The target is a ParB/Sulfiredoxin domain-containing protein from Alienimonas.

Target sequence: MDEPRYYIENGVHRAVAAREAGAPTLPAVLYRDGRPPQLVVVRIAALHVPATKDALSRTSSRYRRVEAALPQILAGTMNAPIEVQPLGVRGQSASIPLASVRLEL

Starting minibinder: MKKIEIKFSDTMTLQAVKNPNLKNQTLIVVNNKQPFYVEVKDGKAILHELKGKKPTKEVKKEFNEKWEERKKLLQ

Computed backbone of the complex, before any changes:
């Protein structure tokens, strides 16, 4: 049975940090046309990112702030949730799996 | 990690992920035309924009009127 896959609208740094910490899941807000936004718990393995975001800098201030807040992010508190759509919605940019995103020094 | 839903009004539903290992703070996403998230810090709810739209004065008032009663359901 196929599991749902998601396209990250916002929160690639948070998702990469969660991946690096070995987290299996992450809370997210799911957006679908014609439906109210919904809080969901998504598997890290199901996340996809825009293909243009194929690498992040580990030493950037943005990544370091996310890394410092990671316990709260994984628990779904005290930080903005990541924002996702179902993968394959018309008009999405080309995407790659989160696993393919490089975290560079 | 458990998802819970609490209805505030016809247009506002609180959705949260409850993690028993947290301090007494929860992530709250309000499901309406103008979604926002809520940070609970020291028993206070701080409303933050989601998708770059701040909650309106009317939405904040409605949320705050119900918050004290409804927060007991999160405990």
């Amino acid at each position: 049975m196929d599991e749902p896959r998601y396209y990250i609208e916002n929160g690639v740094h948070r998702a990469v940090a969660a991946r690096e910490a070995g987290a299996p899941t992450l809370p997210a807000v799911l957006y679908r046309d014609g439906r109210p936004p919904q809080l969901v718990v998504v598997r890290i393995a199901a996340l996809h990112v825009p293909a243009t975001k194929d690498a992040l800098s580990r030493t950037s201030s943005r990544y370091r702030r996310v890394e410092a807040a990671l316990p709260q992010i994984l628990a779904g508190t005290m930080n903005a949730p990541i924002e996702v759509q179902p993968l394959g919605v018309r008009g999405q940019s080309a995407s790659i799996p989160l696993a393919s995103v490089r975290l560079e020094l | 990690m458990k998802k819970i839903e609490i209805k505030f009004s016809d247009t506002m539903t609180l959705q949260a992920v409850k993690n028993p290992n947290l301090k007494n703070q929860t992530l709250i996403v309000v499901n309406n035309k103008q979604p926002f998230y809520v940070e609970v810090k020291d028993g206070k709810a701080i409303l933050h924009e989601l998708k770059g739209k701040k909650p309106t004065k009317e939405v904040k008032k409605e949320f705050n009127e119900k918050w004290e009663e409804r927060k007991k359901l999160l405990q």

Every structure and outcome here is computed, and none rests on a binding measurement.

Problem. Binder loop residue L22 rests against target A75 and T77, while strand residue L27 contacts target G76, T77 and P81, sharing a backbone hydrogen bond with G76. Do predictions make L22→V + L27→K worth synthesizing for tighter binding?

Solution. No, it is predicted to bind far worse, and cannot be placed reliably on the target. A shorter side chain at 22 or a charge at 27 could disrupt nonpolar packing.

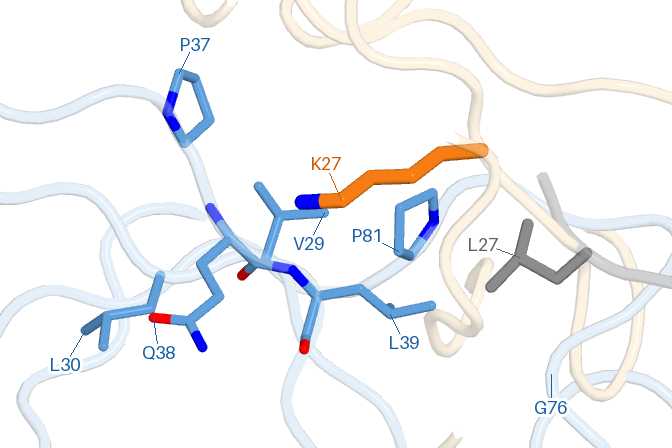
L27→K overlaid on the earlier pose near target L39, G76 and P81, with the old side chain gray, the new one orange and target residues blue. Throughout, dashed lines are the polar contacts of just the one model drawn; a bond that most other predictions lack is treated as absent in the text.

Problem. Binder strand residue V29 touches the target's own V29, and binder loop residue L50 meets target V29 and E83. Does V29→F + L50→H push predicted affinity up or down?

Solution. Sharply down, with no convincing bound arrangement. Phenylalanine may be too bulky, or histidine too polar, for the patch around the target's valine.

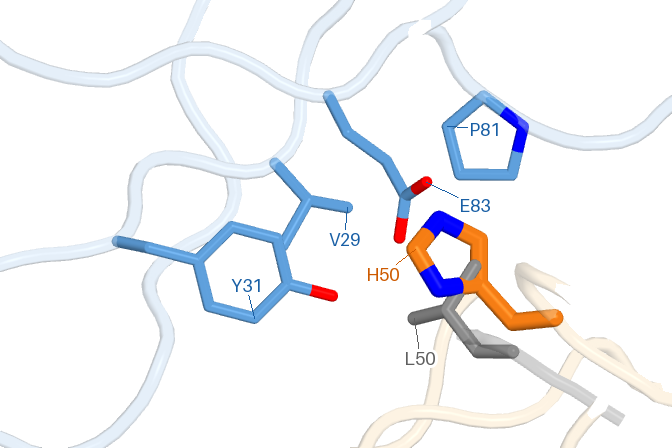
L50→H superimposed on the earlier pose, with target V29, Y31, P81 and E83.

Problem. On the binder's strands, V17 contacts target L39 and P35 contacts target P37. What happens to modelled binding with V17→N + P35→S?

Solution. It decreases, and the mutant's placement is uncertain. Both substitutions put polar groups where hydrocarbon meets hydrocarbon, so they might shed water without gaining a hydrogen bond in return.

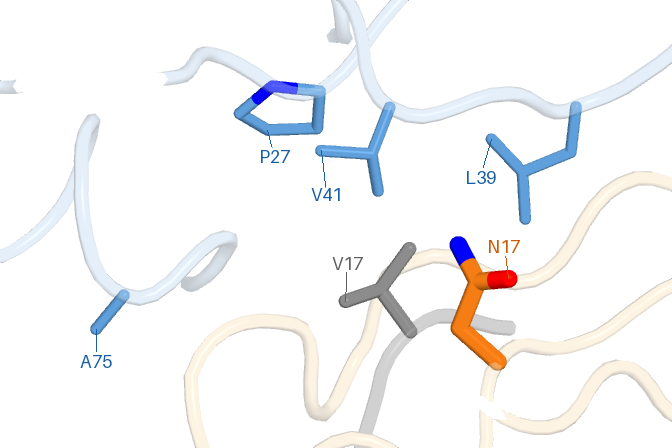
V17→N with target P27, L39, V41 and A75.

Problem. Binder L22 still lies against target A75 and T77, and binder L27 against target G76, T77 and P81. Is L22→I + L27→I predicted to make a weaker binder?

Solution. No, a stronger one is predicted, and it becomes the best design so far. Binder I22 keeps target A75, while I27 loses the bond to target G76 and only grazes target L39. Binder K51 gains a backbone hydrogen bond to target E83, and binder K3 loses its packing against target L39. Isoleucine branches close to the backbone and suits strands, so the benefit may lie in the binder's shape; the contacts alone do not explain it.

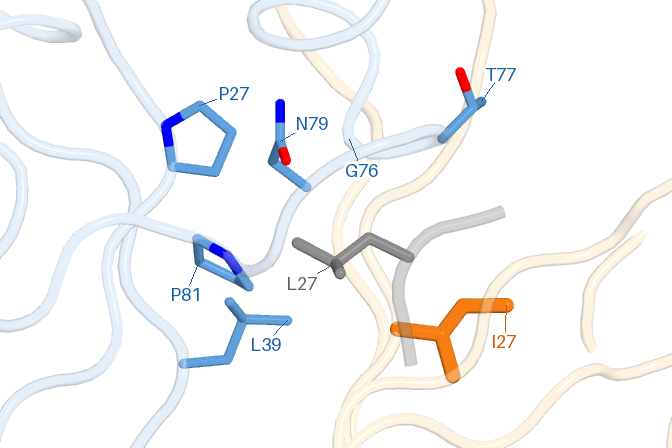
L27→I with target P27, L39, G76, T77 and P81.

Problem. Binder loop residue N24 touches target T77. Binder strand residue Y37 covers target G76, N79, A80 and P81 and hydrogen-bonds to the backbone of G76 and T77. Would one expect N24→K + Y37→I to bind less well than the best design so far?

Solution. Yes, much weaker binding is expected, and no dependable complex emerges. Isoleucine lacks tyrosine's broad ring and hydroxyl, a plausible cause, although the lysine may contribute.

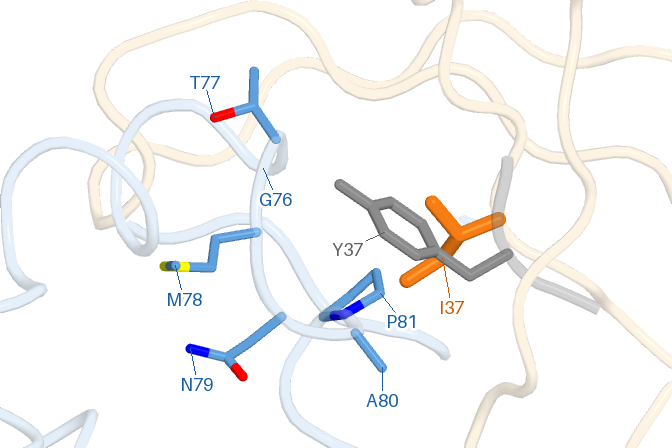
Y37→I overlaid on the earlier pose beside target residues G76 through P81.

Problem. N24→D alone changes the binder loop residue that touches target T77. Is this mutant worth making for higher predicted affinity?

Solution. No, computed binding is far worse, with no trustworthy position on the target. Aspartate is about the size of asparagine, which suggests that the negative charge or the lost hydrogen-bond donor is responsible.

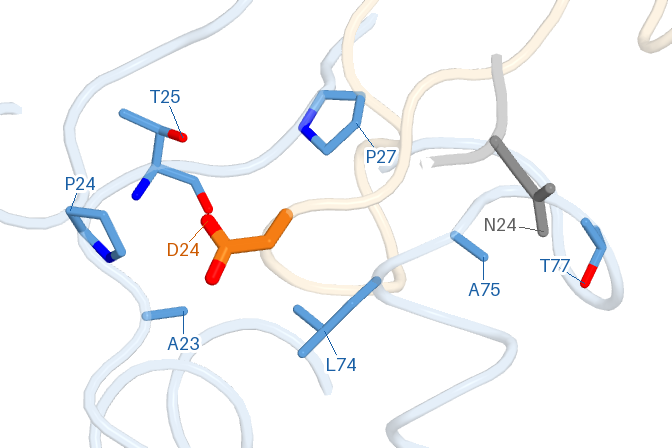
N24→D superimposed on the earlier pose, with target P24, T25, A75 and T77.

Problem. Binder strand residue P35 meets target P37. Binder loop residue K51 forms a salt bridge with target E9, leans on target Y31 and has a backbone hydrogen bond to target E83. Which way does P35→A + K51→S move predicted affinity?

Solution. Far down, leaving the binding geometry unresolved. Serine has neither lysine's reach nor its charge, and alanine offers less surface than proline; either loss could matter.

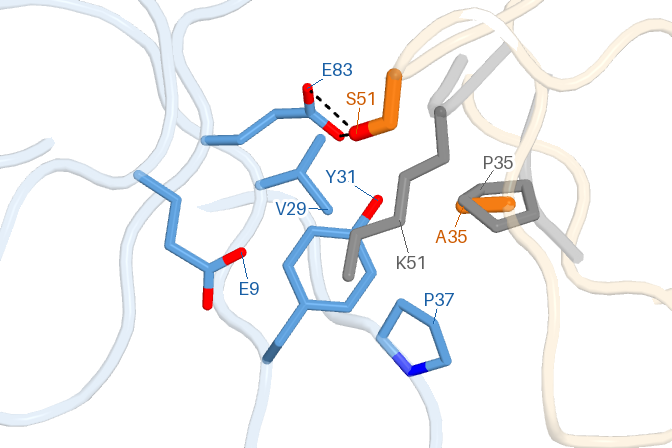
P35→A + K51→S with target E9, Y31, P37 and E83.

Problem. In a binder loop, N19 brushes target P27 and I22 contacts target A75. What is the predicted effect of introducing N19→D + I22→L?

Solution. Predicted binding decreases greatly, and the mutant finds no reliable placement. These modest original contacts do not explain so large a loss, and neither substitution can be singled out.

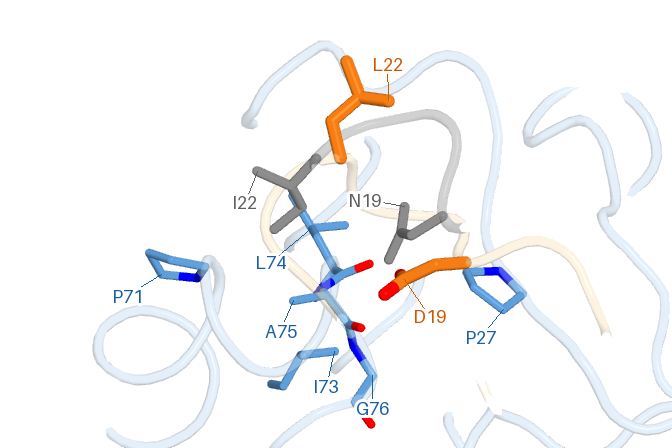
N19→D + I22→L overlaid on the earlier pose near target P27, L74, A75 and G76.

Problem. On the binder's strands, Q15 hydrogen-bonds to the backbone of target P37 and L39 and lies against L39, while T26 contacts target P27, L39 and P81. Does Q15→A + T26→V weaken modelled binding?

Solution. Yes, it is weaker in the model, and the binder shifts. Its A15 retains only packing with target L39, while V26 bonds backbone to backbone with target G76 and touches target G76, T77 and P81. Binder K3 and I22 gain contacts, but V17 loses target V41 and K51 loses its bond to target E83. Losing glutamine's hydrogen bonds may permit the slide, though valine could also drive it.

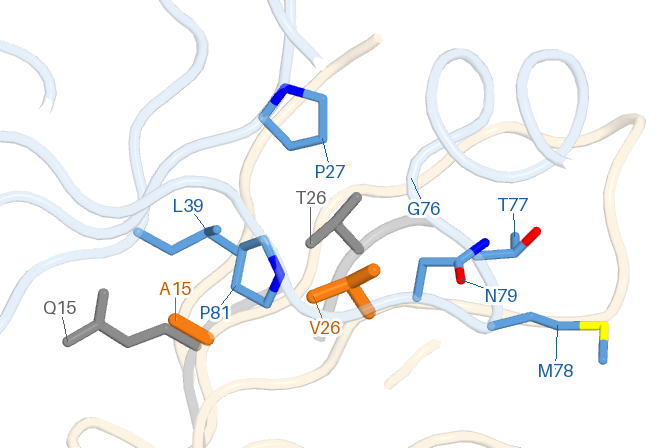
Q15→A + T26→V with target P27, L39, G76, T77 and P81.

Problem. Binder Q15 bonds to the target backbone at P37 and L39, whereas binder strand residue E39 scarcely reaches target T77. Should one anticipate poorer binding from Q15→E + E39→Y?

Solution. Yes, much poorer binding is predicted, without a credible bound structure. Glutamate cannot donate hydrogen bonds to backbone carbonyls as glutamine can, which may explain the loss, though the tyrosine's effect is not isolated.

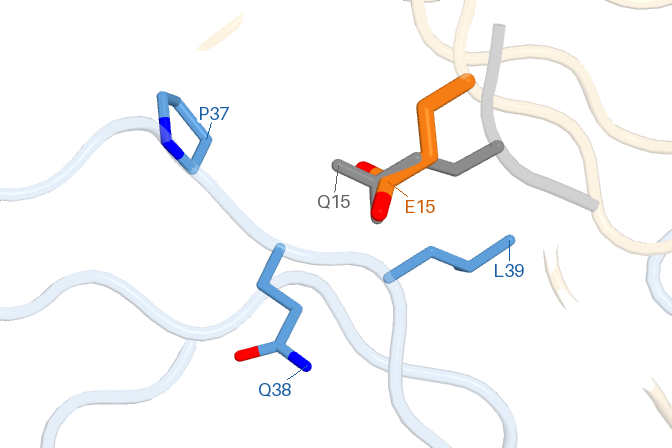
Q15→E beside target P37, Q38 and L39.

Problem. Binder loop residue P20 makes only glancing contact with target T25 and V41. Do the predictions justify synthesizing P20→S for tighter binding?

Solution. No, it is expected to bind far worse, and its docking is uncertain. Proline restricts the backbone, so its value here may lie in holding the loop's shape.

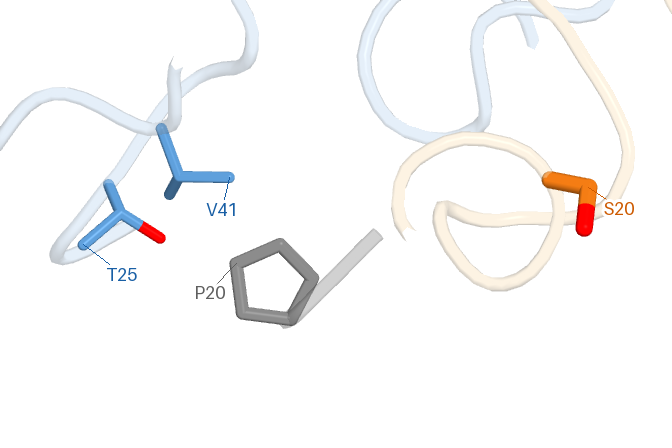
P20→S superimposed on the earlier pose near target T25 and V41.

Problem. Binder strand residue K3 skims target Q38 and L39, and binder loop residue I22 sits against target A75. Does K3→T + I22→F raise or lower computed affinity?

Solution. It lowers it. Yet binder T3 hydrogen-bonds to the backbone of target L39, and binder F22 still meets target A75. The contacts leave the decline unexplained, though a rigid aromatic ring may fit this loop poorly.

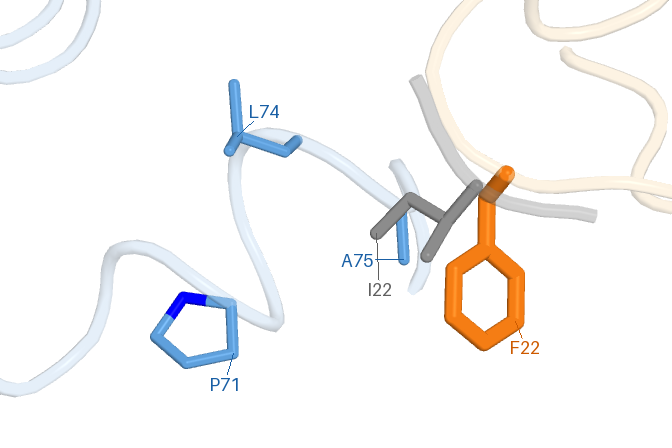
I22→F with target P71, L74 and A75.

Problem. Binder loop residue Q25 has only marginal contact with target A75. What happens to predicted binding with Q25→L?

Solution. It increases greatly, making this mutant the best design so far. L25 itself has no persistent target contact. However, binder N19 gains a hydrogen bond to target T25 and contact with target V41, and binder I22 now reaches target P27. Leucine probably acts indirectly, settling the loop so that its neighbors engage.

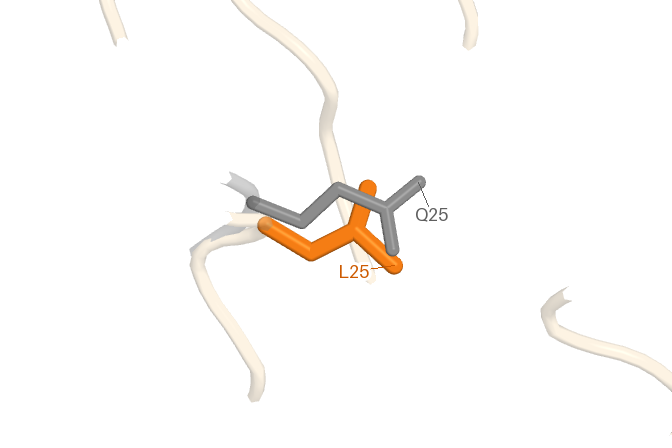
Q25→L, with no target residue close enough to be drawn.

Problem. Binder loop residue I22 now contacts target P27 and G76. Is I22→L predicted to weaken the binder?

Solution. No, predicted binding is about unchanged, and isoleucine stays. L22 keeps both contacts and adds target M78, while a hydrogen bond to the backbone of target N79 passes from binder Y37 to T26. The two isomers seem interchangeable in this setting.

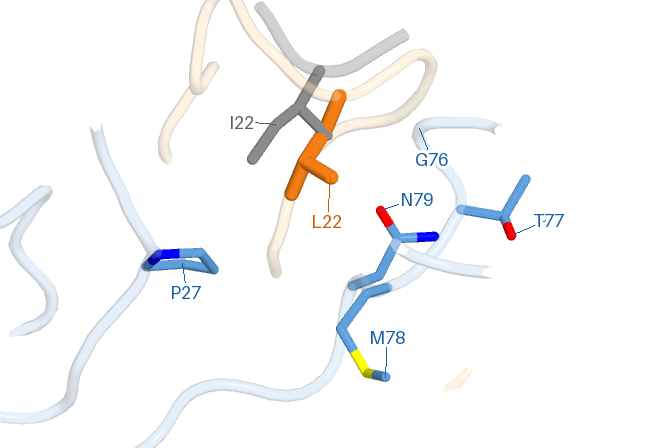
I22→L with target P27, G76, M78 and N79.

Problem. In the same binder loop, N19 hydrogen-bonds to target T25 and touches target V41, while I22 meets target P27 and G76. Would one expect N19→D + I22→M to bind less well?

Solution. No, better binding is expected, and this becomes the best design so far. Binder D19 keeps asparagine's contacts, adds packing with target T25 and P27, and hydrogen-bonds to the backbone of target L26. Binder M22 contacts target G76 and M78, and the bond to target N79 again passes from binder Y37 to T26. A carboxylate accepts backbone hydrogen bonds well and methionine adapts to uneven surfaces, so either could help. N19→D also appears in a much poorer mutant made before Q25→L, suggesting that the surrounding loop matters.

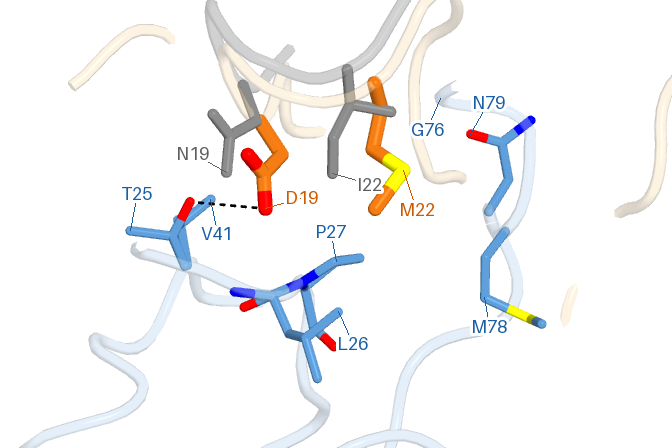
N19→D + I22→M with target T25, L26, P27, V41, G76 and M78.

Problem. On the binder's strands, V17 lies against target L39 and V41, and P35 against target Y31 and P37. Is V17→F + P35→D worth making for tighter predicted binding?

Solution. No, it is predicted to bind far worse. Binder F17 adds target V40, but D35 loses target Y31, the binder shifts, and its D19 loses the hydrogen bonds to target T25 and L26 and contact with target P27. The larger ring may displace the loop, or aspartate may suit proline's nonpolar site poorly.

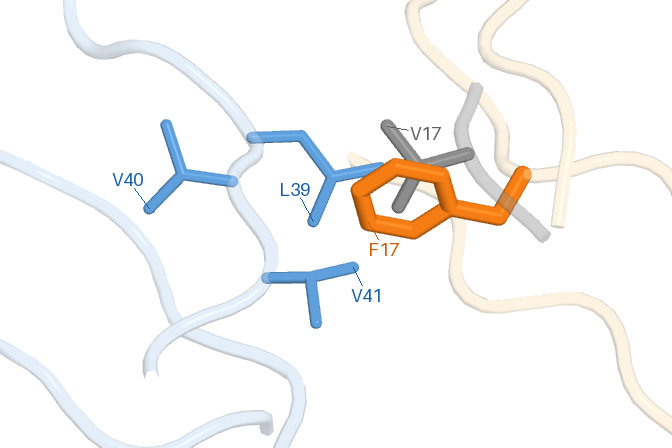
V17→F beside target L39, V40 and V41.

The best design overall carries N19→D + L22→M + Q25→L + L27→I and is predicted to bind far better than the start, with a confidently modelled interface.

Its sequence: MKKIEIKFSDTMTLQAVKDPNMKNLTIIVVNNKQPFYVEVKDGKAILHELKGKKPTKEVKKEFNEKWEERKKLLQ

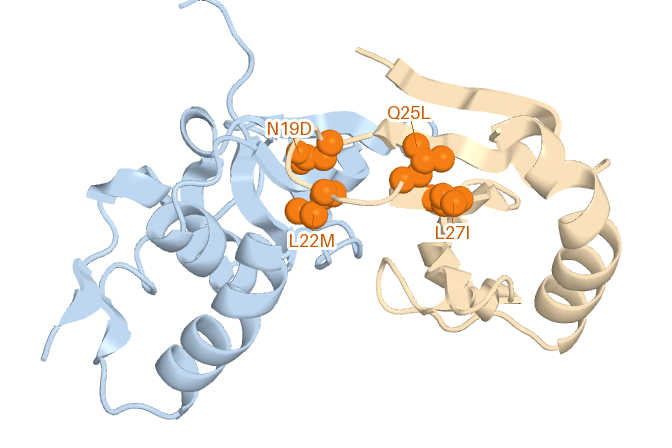
The whole final complex, with the target pale blue, the binder pale orange and side chains that differ from the start as orange spheres.

The predictions favor compact, largely nonpolar side chains against the target's hydrophobic surface: binder V17 on target L39 and V41, binder T26 on target P27, L39 and P81, binder I28 on target V29 and L39, and binder V30 and P35 on target P37. Around these, they favor an amide at binder 15 for the target backbone, tyrosine at binder 37 over target N79 to P81, and lysine at binder 51 beside target Y31 and E83. In the binder loop, they favor a hydrogen-bond acceptor at 19 facing target T25 and L26, methionine, isoleucine or leucine at 22, and especially leucine at 25, despite its lack of steady contact.

The predictions argue most directly against serine at binder 20 and aspartate at 24. Paired substitutions also suggest avoiding polar or bulky residues at binder 17, replacing P35, or removing the Q15 amide or the Y37 ring.